User: The target is a PadR family transcriptional regulator: MTGKSKKGQAYRYAPAFILLFLSTENMYGAALYNKMQMEIPFCHADGAVVYRTLQDLEEEGSVKSYWDTIAPGPAKKWYQITERGLERLEEYREEIEARKKNLEFFLDSLEKIPGRPFIKK

The starting design is a 78-residue minibinder: SSSEERLERIERIIAKGLKIFRKARKEARKVGEDSPEGEAIMDEAMEEFLEILKDNADFFDSDKLMEIFFQVMAELDQ

Here is the predicted structure of the unmutated complex.
Amino acid sequence: MTGKSKKGQAYRYAPAFILLFLSTENMYGAALYNKMQMEIPFCHADGAVVYRTLQDLEEEGSVKSYWDTIAPGPAKKWYQITERGLERLEEYREEIEARKKNLEFFLDSLEKIPGRPFIKK
Amino acid sequence: SSSEERLERIERIIAKGLKIFRKARKEARKVGEDSPEGEAIMDEAMEEFLEILKDNADFFDSDKLMEIFFQVMAELDQ
Repeated sequence: MTGKSKKGQAYRYAPAFILLFLSTENMYGAALYNKMQMEIPFCHADGAVVYRTLQDLEEEGSVKSYWDTIAPGPAKKWYQITERGLERLEEYREEIEARKKNLEFFLDSLEKIPGRPFIKK
Repeated sequence: SSSEERLERIERIIAKGLKIFRKARKEARKVGEDSPEGEAIMDEAMEEFLEILKDNADFFDSDKLMEIFFQVMAELDQ
């Protein structure tokens, strides 16, 4: 369960969310991280996860990076989704839809357990 | 000035981060960067740098700390 173990379920869709946000605009790494923290209700991806996921996505060709040296100071590394990344995003859409149906089945079934009241506020 | 003090602290954090990762990269190469041992060395370096950022949370908000983190990572990639 530490950072040395595989956290498949906890980080399973970090690539999907990164591709989602990059599909709307190019971002440098810190901006992407901050947008994920602000907009995803239960984001469990820390900066190291986001950075490693960006590296993995670039290696597979779903994202490309470029340097922005126009502003004064150190160059910023920006990320852009590719055509391959858009195809991967569609694959994630299909996977997420199927997972959503399974989770809805679980929650609906939990509410129907005989002899047990609904858990409520 | 307060602005000058904050810039100097940012520079020190960046320098520490670069030192940590460059040392770790050298050690990982000795055992194979893609080996489990090499990956563990790089993971430990990451945890060490994240702890340095956490130790500076009294001086910088989380947005700024992550800007520093990604700046260090970008400089390592150059």

How does it sit?

Advisor: The structures are models, so every effect on binding is a prediction. The binder's third helix lies along the target's helices, with Phe69 and Phe70 against the target's Tyr51, and reaches strand residues Trp67 and Lys77. From the binder's second helix, Asp43 forms a salt bridge with the target's Arg52.

User: Take the binder with phenylalanine in place of Met66, which touches the target's Tyr33, and leucine in place of Phe69, which rests on its Gly47, Ala48 and Tyr51. Does affinity rise or fall against the parent, our best design so far?

Advisor: Predicted affinity falls sharply, and no reliable pose emerges. Crowding at 66 or the missing ring at 69 could be responsible.

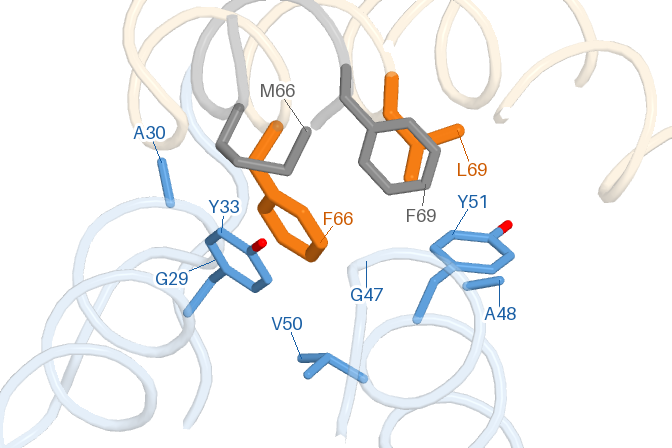
Phenylalanine in place of Met66 and leucine in place of Phe69, with old side chains gray, new ones orange, and target residues including Tyr33 and Tyr51 blue. Throughout, dashed lines are the polar contacts of just the one model drawn; some don't hold up in repeat predictions, and the text doesn't count them.

User: Does tyrosine in place of Phe69, with isoleucine in place of Ala74, which touches the target's Trp67, make a better binder?

Advisor: No, a far worse one is predicted, with no dependable pose. The hydroxyl may suit a nonpolar patch badly, and β-branched isoleucine is less comfortable than alanine in a helix.

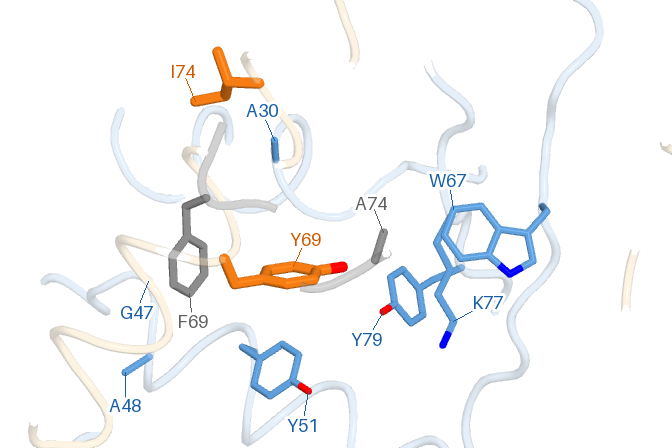
Tyrosine in place of Phe69 and isoleucine in place of Ala74, with the target's Ala48, Tyr51 and Trp67.

User: Phe70 covers the target's Gly29, Ala30, Tyr33, Val50 and Tyr51, and Met73 also touches Tyr51. Is binding tighter with tyrosine in place of Phe70 and leucine in place of Met73?

Advisor: No, it is predicted to be much weaker, and the pose is uncertain. Phe70's enclosed site may lack room for a hydroxyl, though the leucine could matter too.

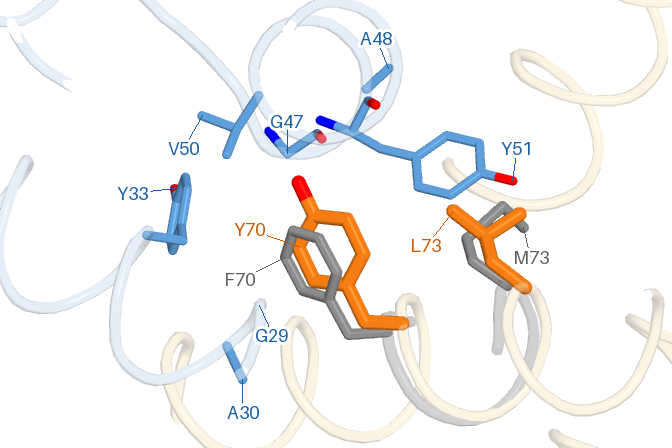
Tyrosine in place of Phe70 and leucine in place of Met73, laid onto the parent's pose by the target's Tyr33, Val50 and Tyr51.

User: Is affinity gained or lost with glutamate in place of Asp43, partner of the target's Arg52, and leucine in place of Met66?

Advisor: The prediction is a large loss, without a trustworthy pose. Both substitutions preserve chemical character, so length or shape may be the problem.

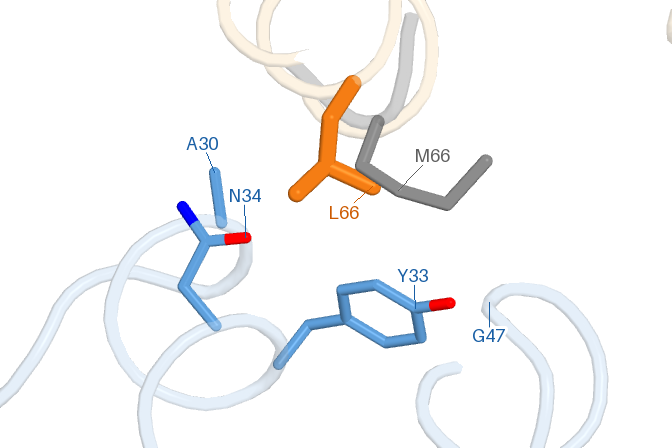
Leucine in place of Met66, near the target's Ala30, Tyr33 and Asn34.

User: Asp77 hydrogen-bonds to the target's Tyr51, touches Trp67 and forms a salt bridge with Lys77. Do asparagine in place of Asp77 and glutamate in place of Ala74 improve the binder?

Advisor: No, the mutant is predicted to be much worse. Glu74 meets the target's Trp67 and Lys77 and hydrogen-bonds to Tyr79, but Asn77 only grazes Tyr51. The new contacts apparently cannot replace the aspartate's network.

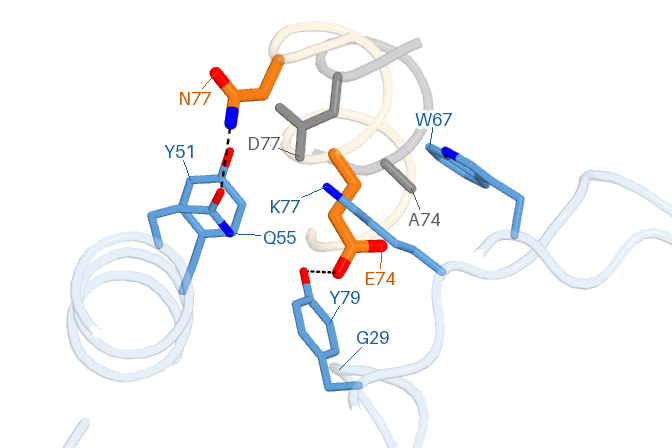
Glutamate in place of Ala74 and asparagine in place of Asp77, with the target's Tyr51, Trp67, Lys77 and Tyr79.

User: Does it bind more tightly with leucine in place of Ala74 and methionine in place of Leu50, which skims the target's Ala48?

Advisor: No, modeled binding is far weaker. Met50 finds no lasting contact, while Leu74 packs against the target's Tyr51, Trp67 and Lys77. Despite new hydrogen bonds elsewhere, the binder loses Asp77's salt bridge and Gln78's contact with the target's Trp67, perhaps because leucine intrudes.

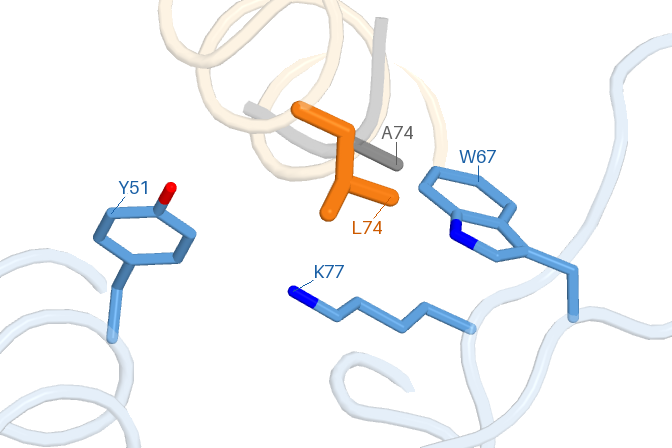
Leucine in place of Ala74, with the target's Tyr51, Trp67 and Lys77.

User: Which way does affinity move with glutamate in place of Met66 and asparagine in place of Asp77?

Advisor: Steeply down in the prediction, with no convincing pose. Adding charge beside the target's Tyr33 and removing it beside Lys77 could both hurt.

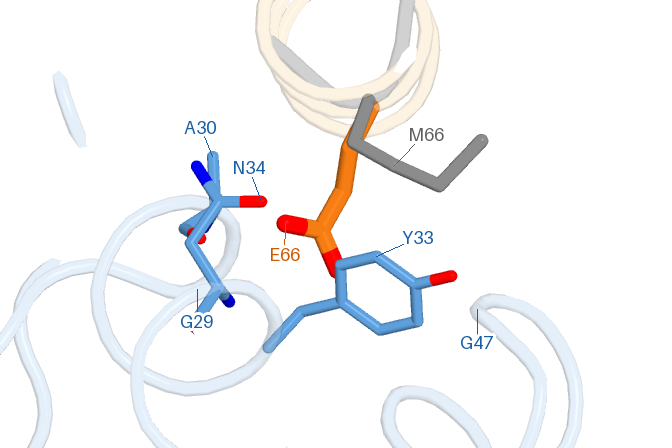
Glutamate in place of Met66, laid onto the parent's pose near the target's Ala30 and Tyr33.

User: Neither Arg6 nor Phe49 steadily touches the target. Do lysine in place of Arg6 and leucine in place of Phe49 make a better binder?

Advisor: No, it is predicted to be about the same. Both new residues also stay off the interface, which probably explains it. The parent stays.

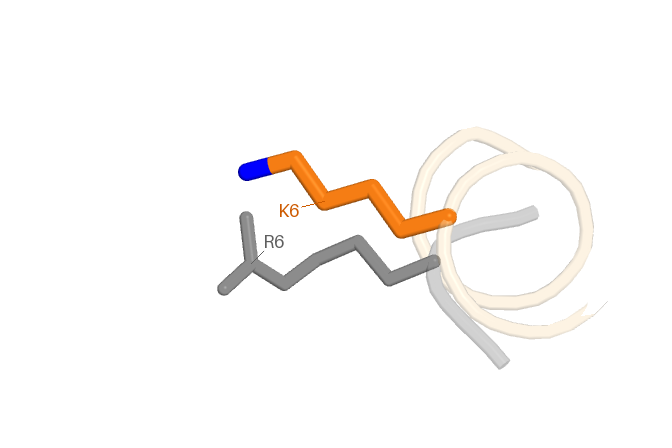
Lysine in place of Arg6, with no target residue close enough to draw.

User: Glu47 has no stable target contact, and Glu67 touches the target's Ala30. Does glutamine in place of Glu47, with asparagine in place of Glu67, tighten binding?

Advisor: No, computed binding weakens greatly. Gln47 remains unengaged and Asn67 still meets Ala30, but the pose shifts. The binder gains hydrogen bonds to the target's Gln55 and Ala75 backbone while losing Asp77's salt bridge, possibly a poor trade.

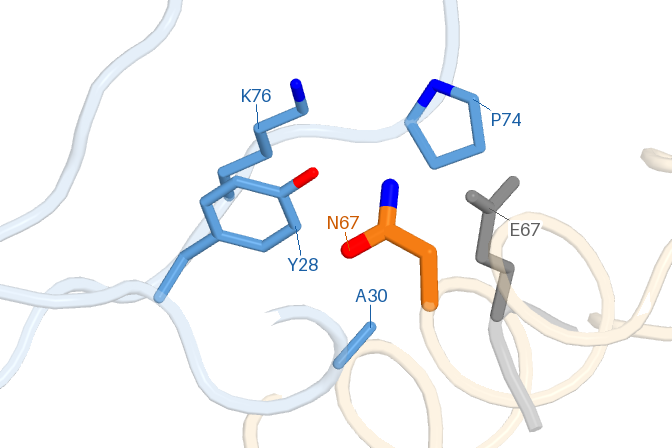
Asparagine in place of Glu67, with the target's Tyr28, Ala30 and Lys76.

User: And with arginine in place of Glu47 and the same asparagine in place of Glu67, is affinity gained or lost?

Advisor: A heavy loss is predicted. Arg47 makes no steady contact, Asn67 moves to the target's Tyr28 and Lys76, and the binder shifts, pulling Phe70 off the target's Tyr33. The shared asparagine is suspect, although both mutants also remove Glu47.

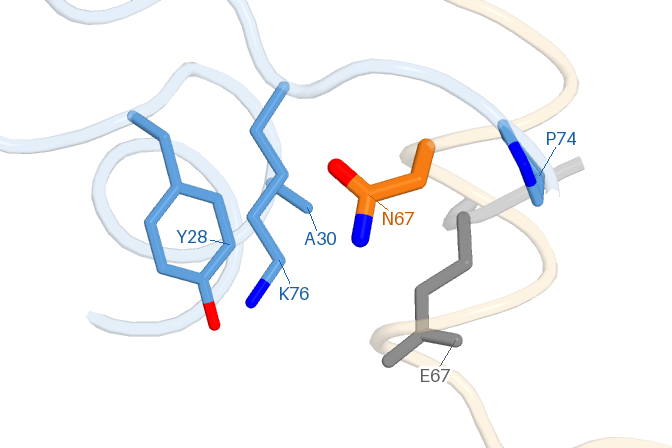
Asparagine in place of Glu67, beside the target's Tyr28, Pro74 and Lys76.

User: Is the binder better with tyrosine in place of Phe70 and asparagine in place of Asp77?

Advisor: No, it is predicted to be far worse, with no settled pose. Both extensively connected positions change at once, so their effects cannot be separated.

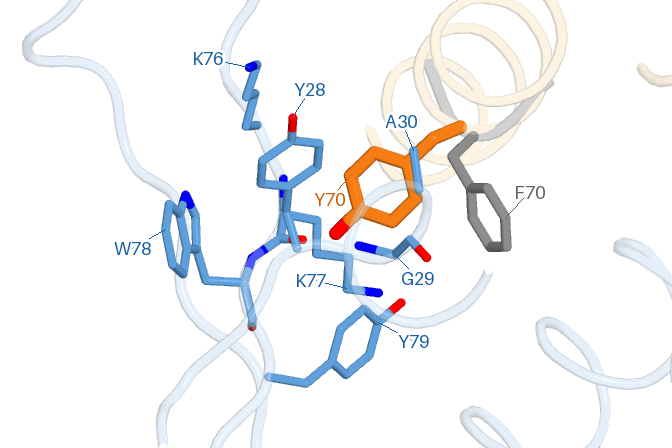
Tyrosine in place of Phe70, laid onto the parent's pose near the target's Gly29, Ala30 and Tyr79.

User: Does it hold more tightly with glutamate in place of Met66 and leucine in place of Met73?

Advisor: No, predicted binding is much weaker and the pose unreliable. Charge against the target's Tyr33 or a less flexible side chain against Tyr51 might explain it.

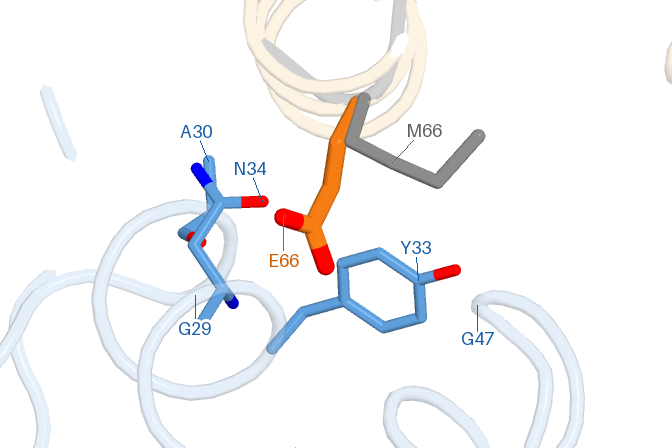
Glutamate in place of Met66, laid onto the parent's pose beside the target's Tyr33 and Asn34.

User: Do isoleucine in place of Met73 and leucine in place of Asp77 raise or lower affinity?

Advisor: They lower it sharply in the model, leaving no credible pose. Leucine can make neither of the aspartate's polar bonds, and isoleucine may fit poorly against the target's Tyr51.

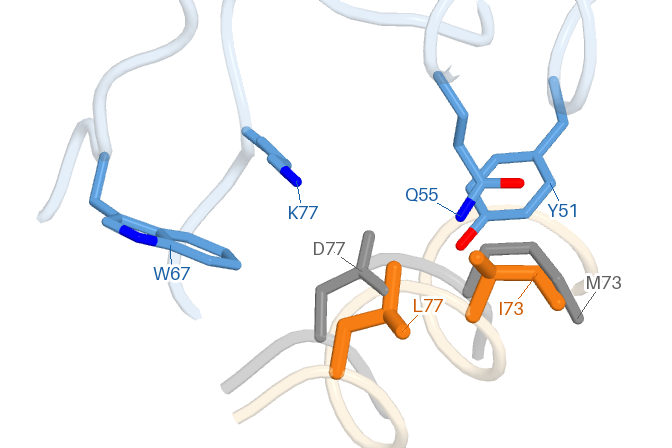
Isoleucine in place of Met73 and leucine in place of Asp77, laid onto the parent's pose by the target's Tyr51, Trp67 and Lys77.

User: Does alanine in place of Met66, with isoleucine in place of Met42, which has no steady target contact, make a better binder?

Advisor: Yes, it is predicted to, and this mutant becomes the parent. Ala66 still touches the target's Tyr33, and Ile42 brushes Arg52. The binder's Glu67 gains the target's Tyr28 and a salt bridge with Lys76, while Asp77 now also packs against Tyr51. A small residue at 66 may let the helix settle, though Ile42 could contribute.

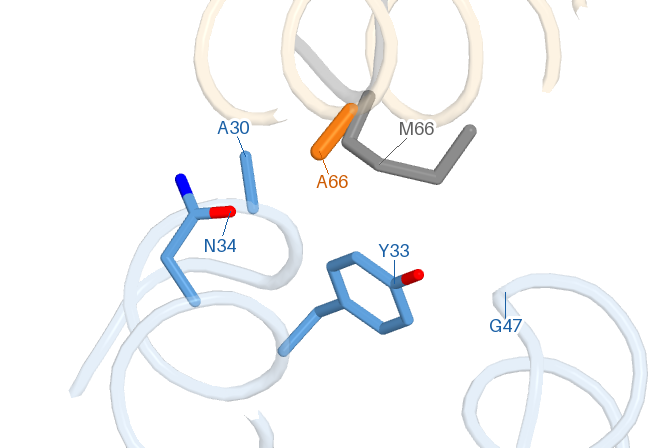
Alanine in place of Met66, with the target's Ala30, Tyr33 and Asn34.

User: In this parent, Met46 touches the target's Ala48 and Arg52, and Ala74 its Trp67. Is binding tighter with phenylalanine in place of Met46 and aspartate in place of Ala74?

Advisor: Yes, it is predicted to be tighter, and both substitutions carry forward. Phe46 adds the target's Tyr51 to the old contacts. Asp74 touches the target's Trp67 and Lys77 and hydrogen-bonds to that lysine's backbone. Either gain might outweigh the lost contacts with the target's Tyr28 and Gly47.

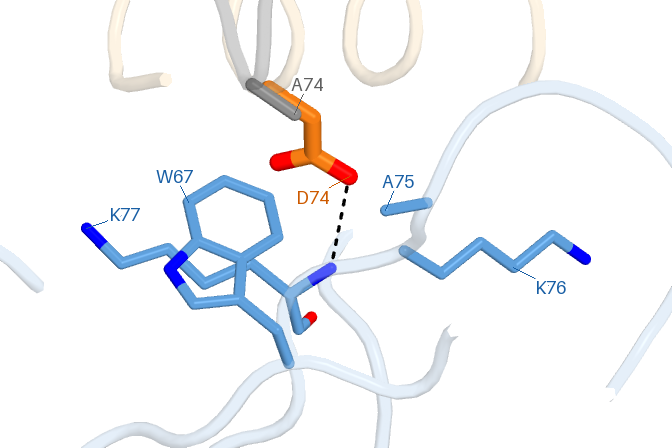
Aspartate in place of Ala74, with the target's Trp67, Lys76 and Lys77.

User: Is affinity gained or lost with histidine in place of Ser62, which grazes the target's Asn34, and tyrosine in place of Phe69?

Advisor: Much is lost, by prediction. His62 packs against and hydrogen-bonds to the target's Tyr33. Tyr69 hydrogen-bonds to the target's Ala48 backbone, but it and Asp77 both stop packing against Tyr51. That packing may matter more than the added bonds.

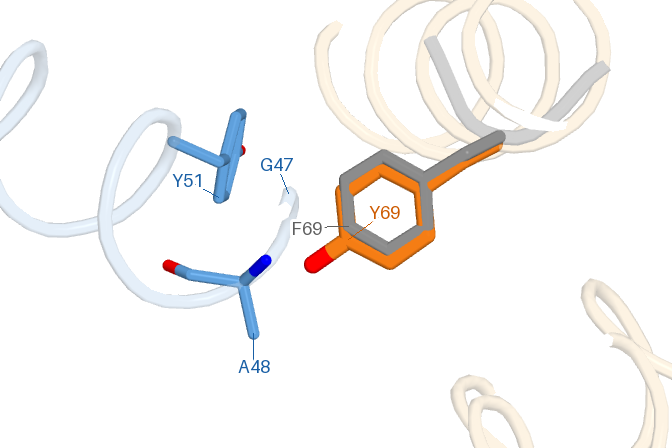
Tyrosine in place of Phe69, with the target's Gly47, Ala48 and Tyr51.

User: Leu50 skims the target's Asp46 and Ala48, and Lys54 has no steady contact. Do phenylalanine in place of Leu50 and arginine in place of Lys54 improve the binder?

Advisor: No, there is little predicted difference, so the parent stays. Both reach the target's Thr2, and Phe50 packs against Asp46 and Ala48. But the binder's Phe46 and Phe69 leave the target's Tyr51, and Phe69 also leaves Ala48, so gains and losses may cancel.

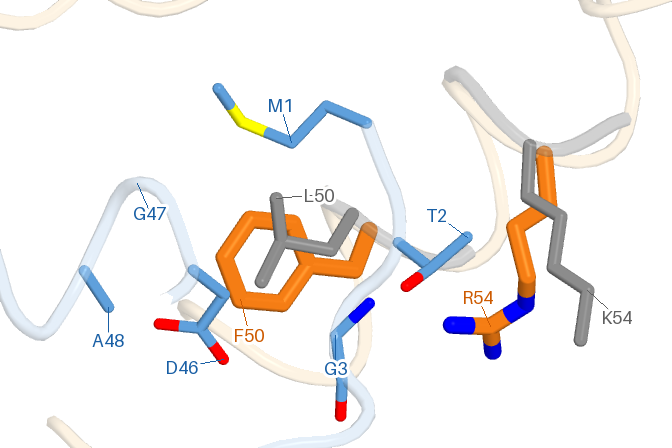
Phenylalanine in place of Leu50 and arginine in place of Lys54, with the target's Thr2, Asp46 and Ala48.

User: Does it bind more tightly with glutamine in place of Asp43, partner of the target's Arg52, and threonine in place of Phe69?

Advisor: No, binding is predicted to be far weaker, with no clear pose. Losing a salt bridge and an aromatic ring together probably costs too much.

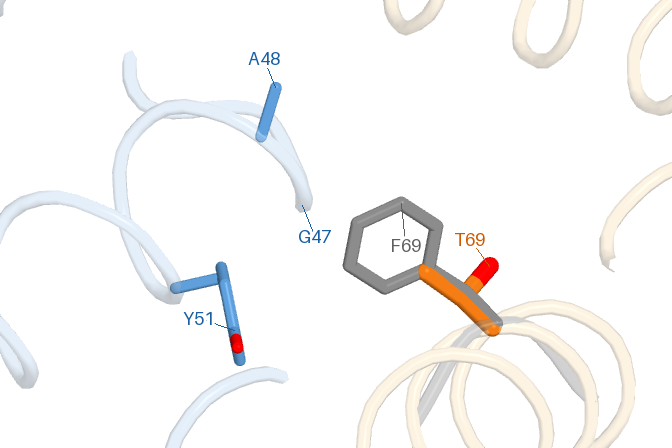
Threonine in place of Phe69, with the target's Gly47, Ala48 and Tyr51.

User: Which design is best overall?

Advisor: The one with Ile42, Phe46, Ala66 and Asp74, which has a confidently modeled interface and is predicted to bind far better than the start: SSSEERLERIERIIAKGLKIFRKARKEARKVGEDSPEGEAIIDEAFEEFLEILKDNADFFDSDKLAEIFFQVMDELDQ

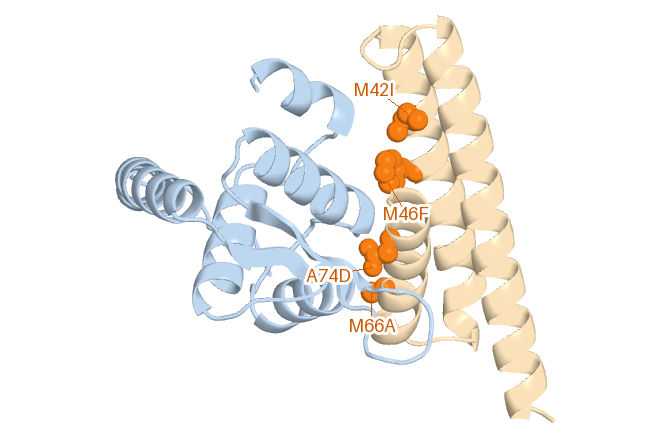
The final complex, with the target pale blue, the binder pale orange and side chains that differ from the start as orange spheres.

User: What does this target want from a binder?

Advisor: The predictions favor a nonpolar center around the target's Tyr51: phenylalanines at binder positions 46, 69 and 70, methionine at 73, and a small alanine at 66 against the target's Tyr33. Around it they favor acidic side chains: Asp43 for the target's Arg52, Glu67 near its Ala30 and Lys76, and Asp74 and Asp77 for its Trp67 and Lys77.

They disfavor tyrosine at 69 or 70, smaller residues at 69, bulk or charge at 66, large aliphatic residues at 74, asparagine at 67, and replacing Asp43, Met73 or Asp77. Because the substitutions come in pairs, each preference is an inference. Extra contacts do not appear to help when they cost the packing on the target's Tyr51 or the salt bridge to its Lys77.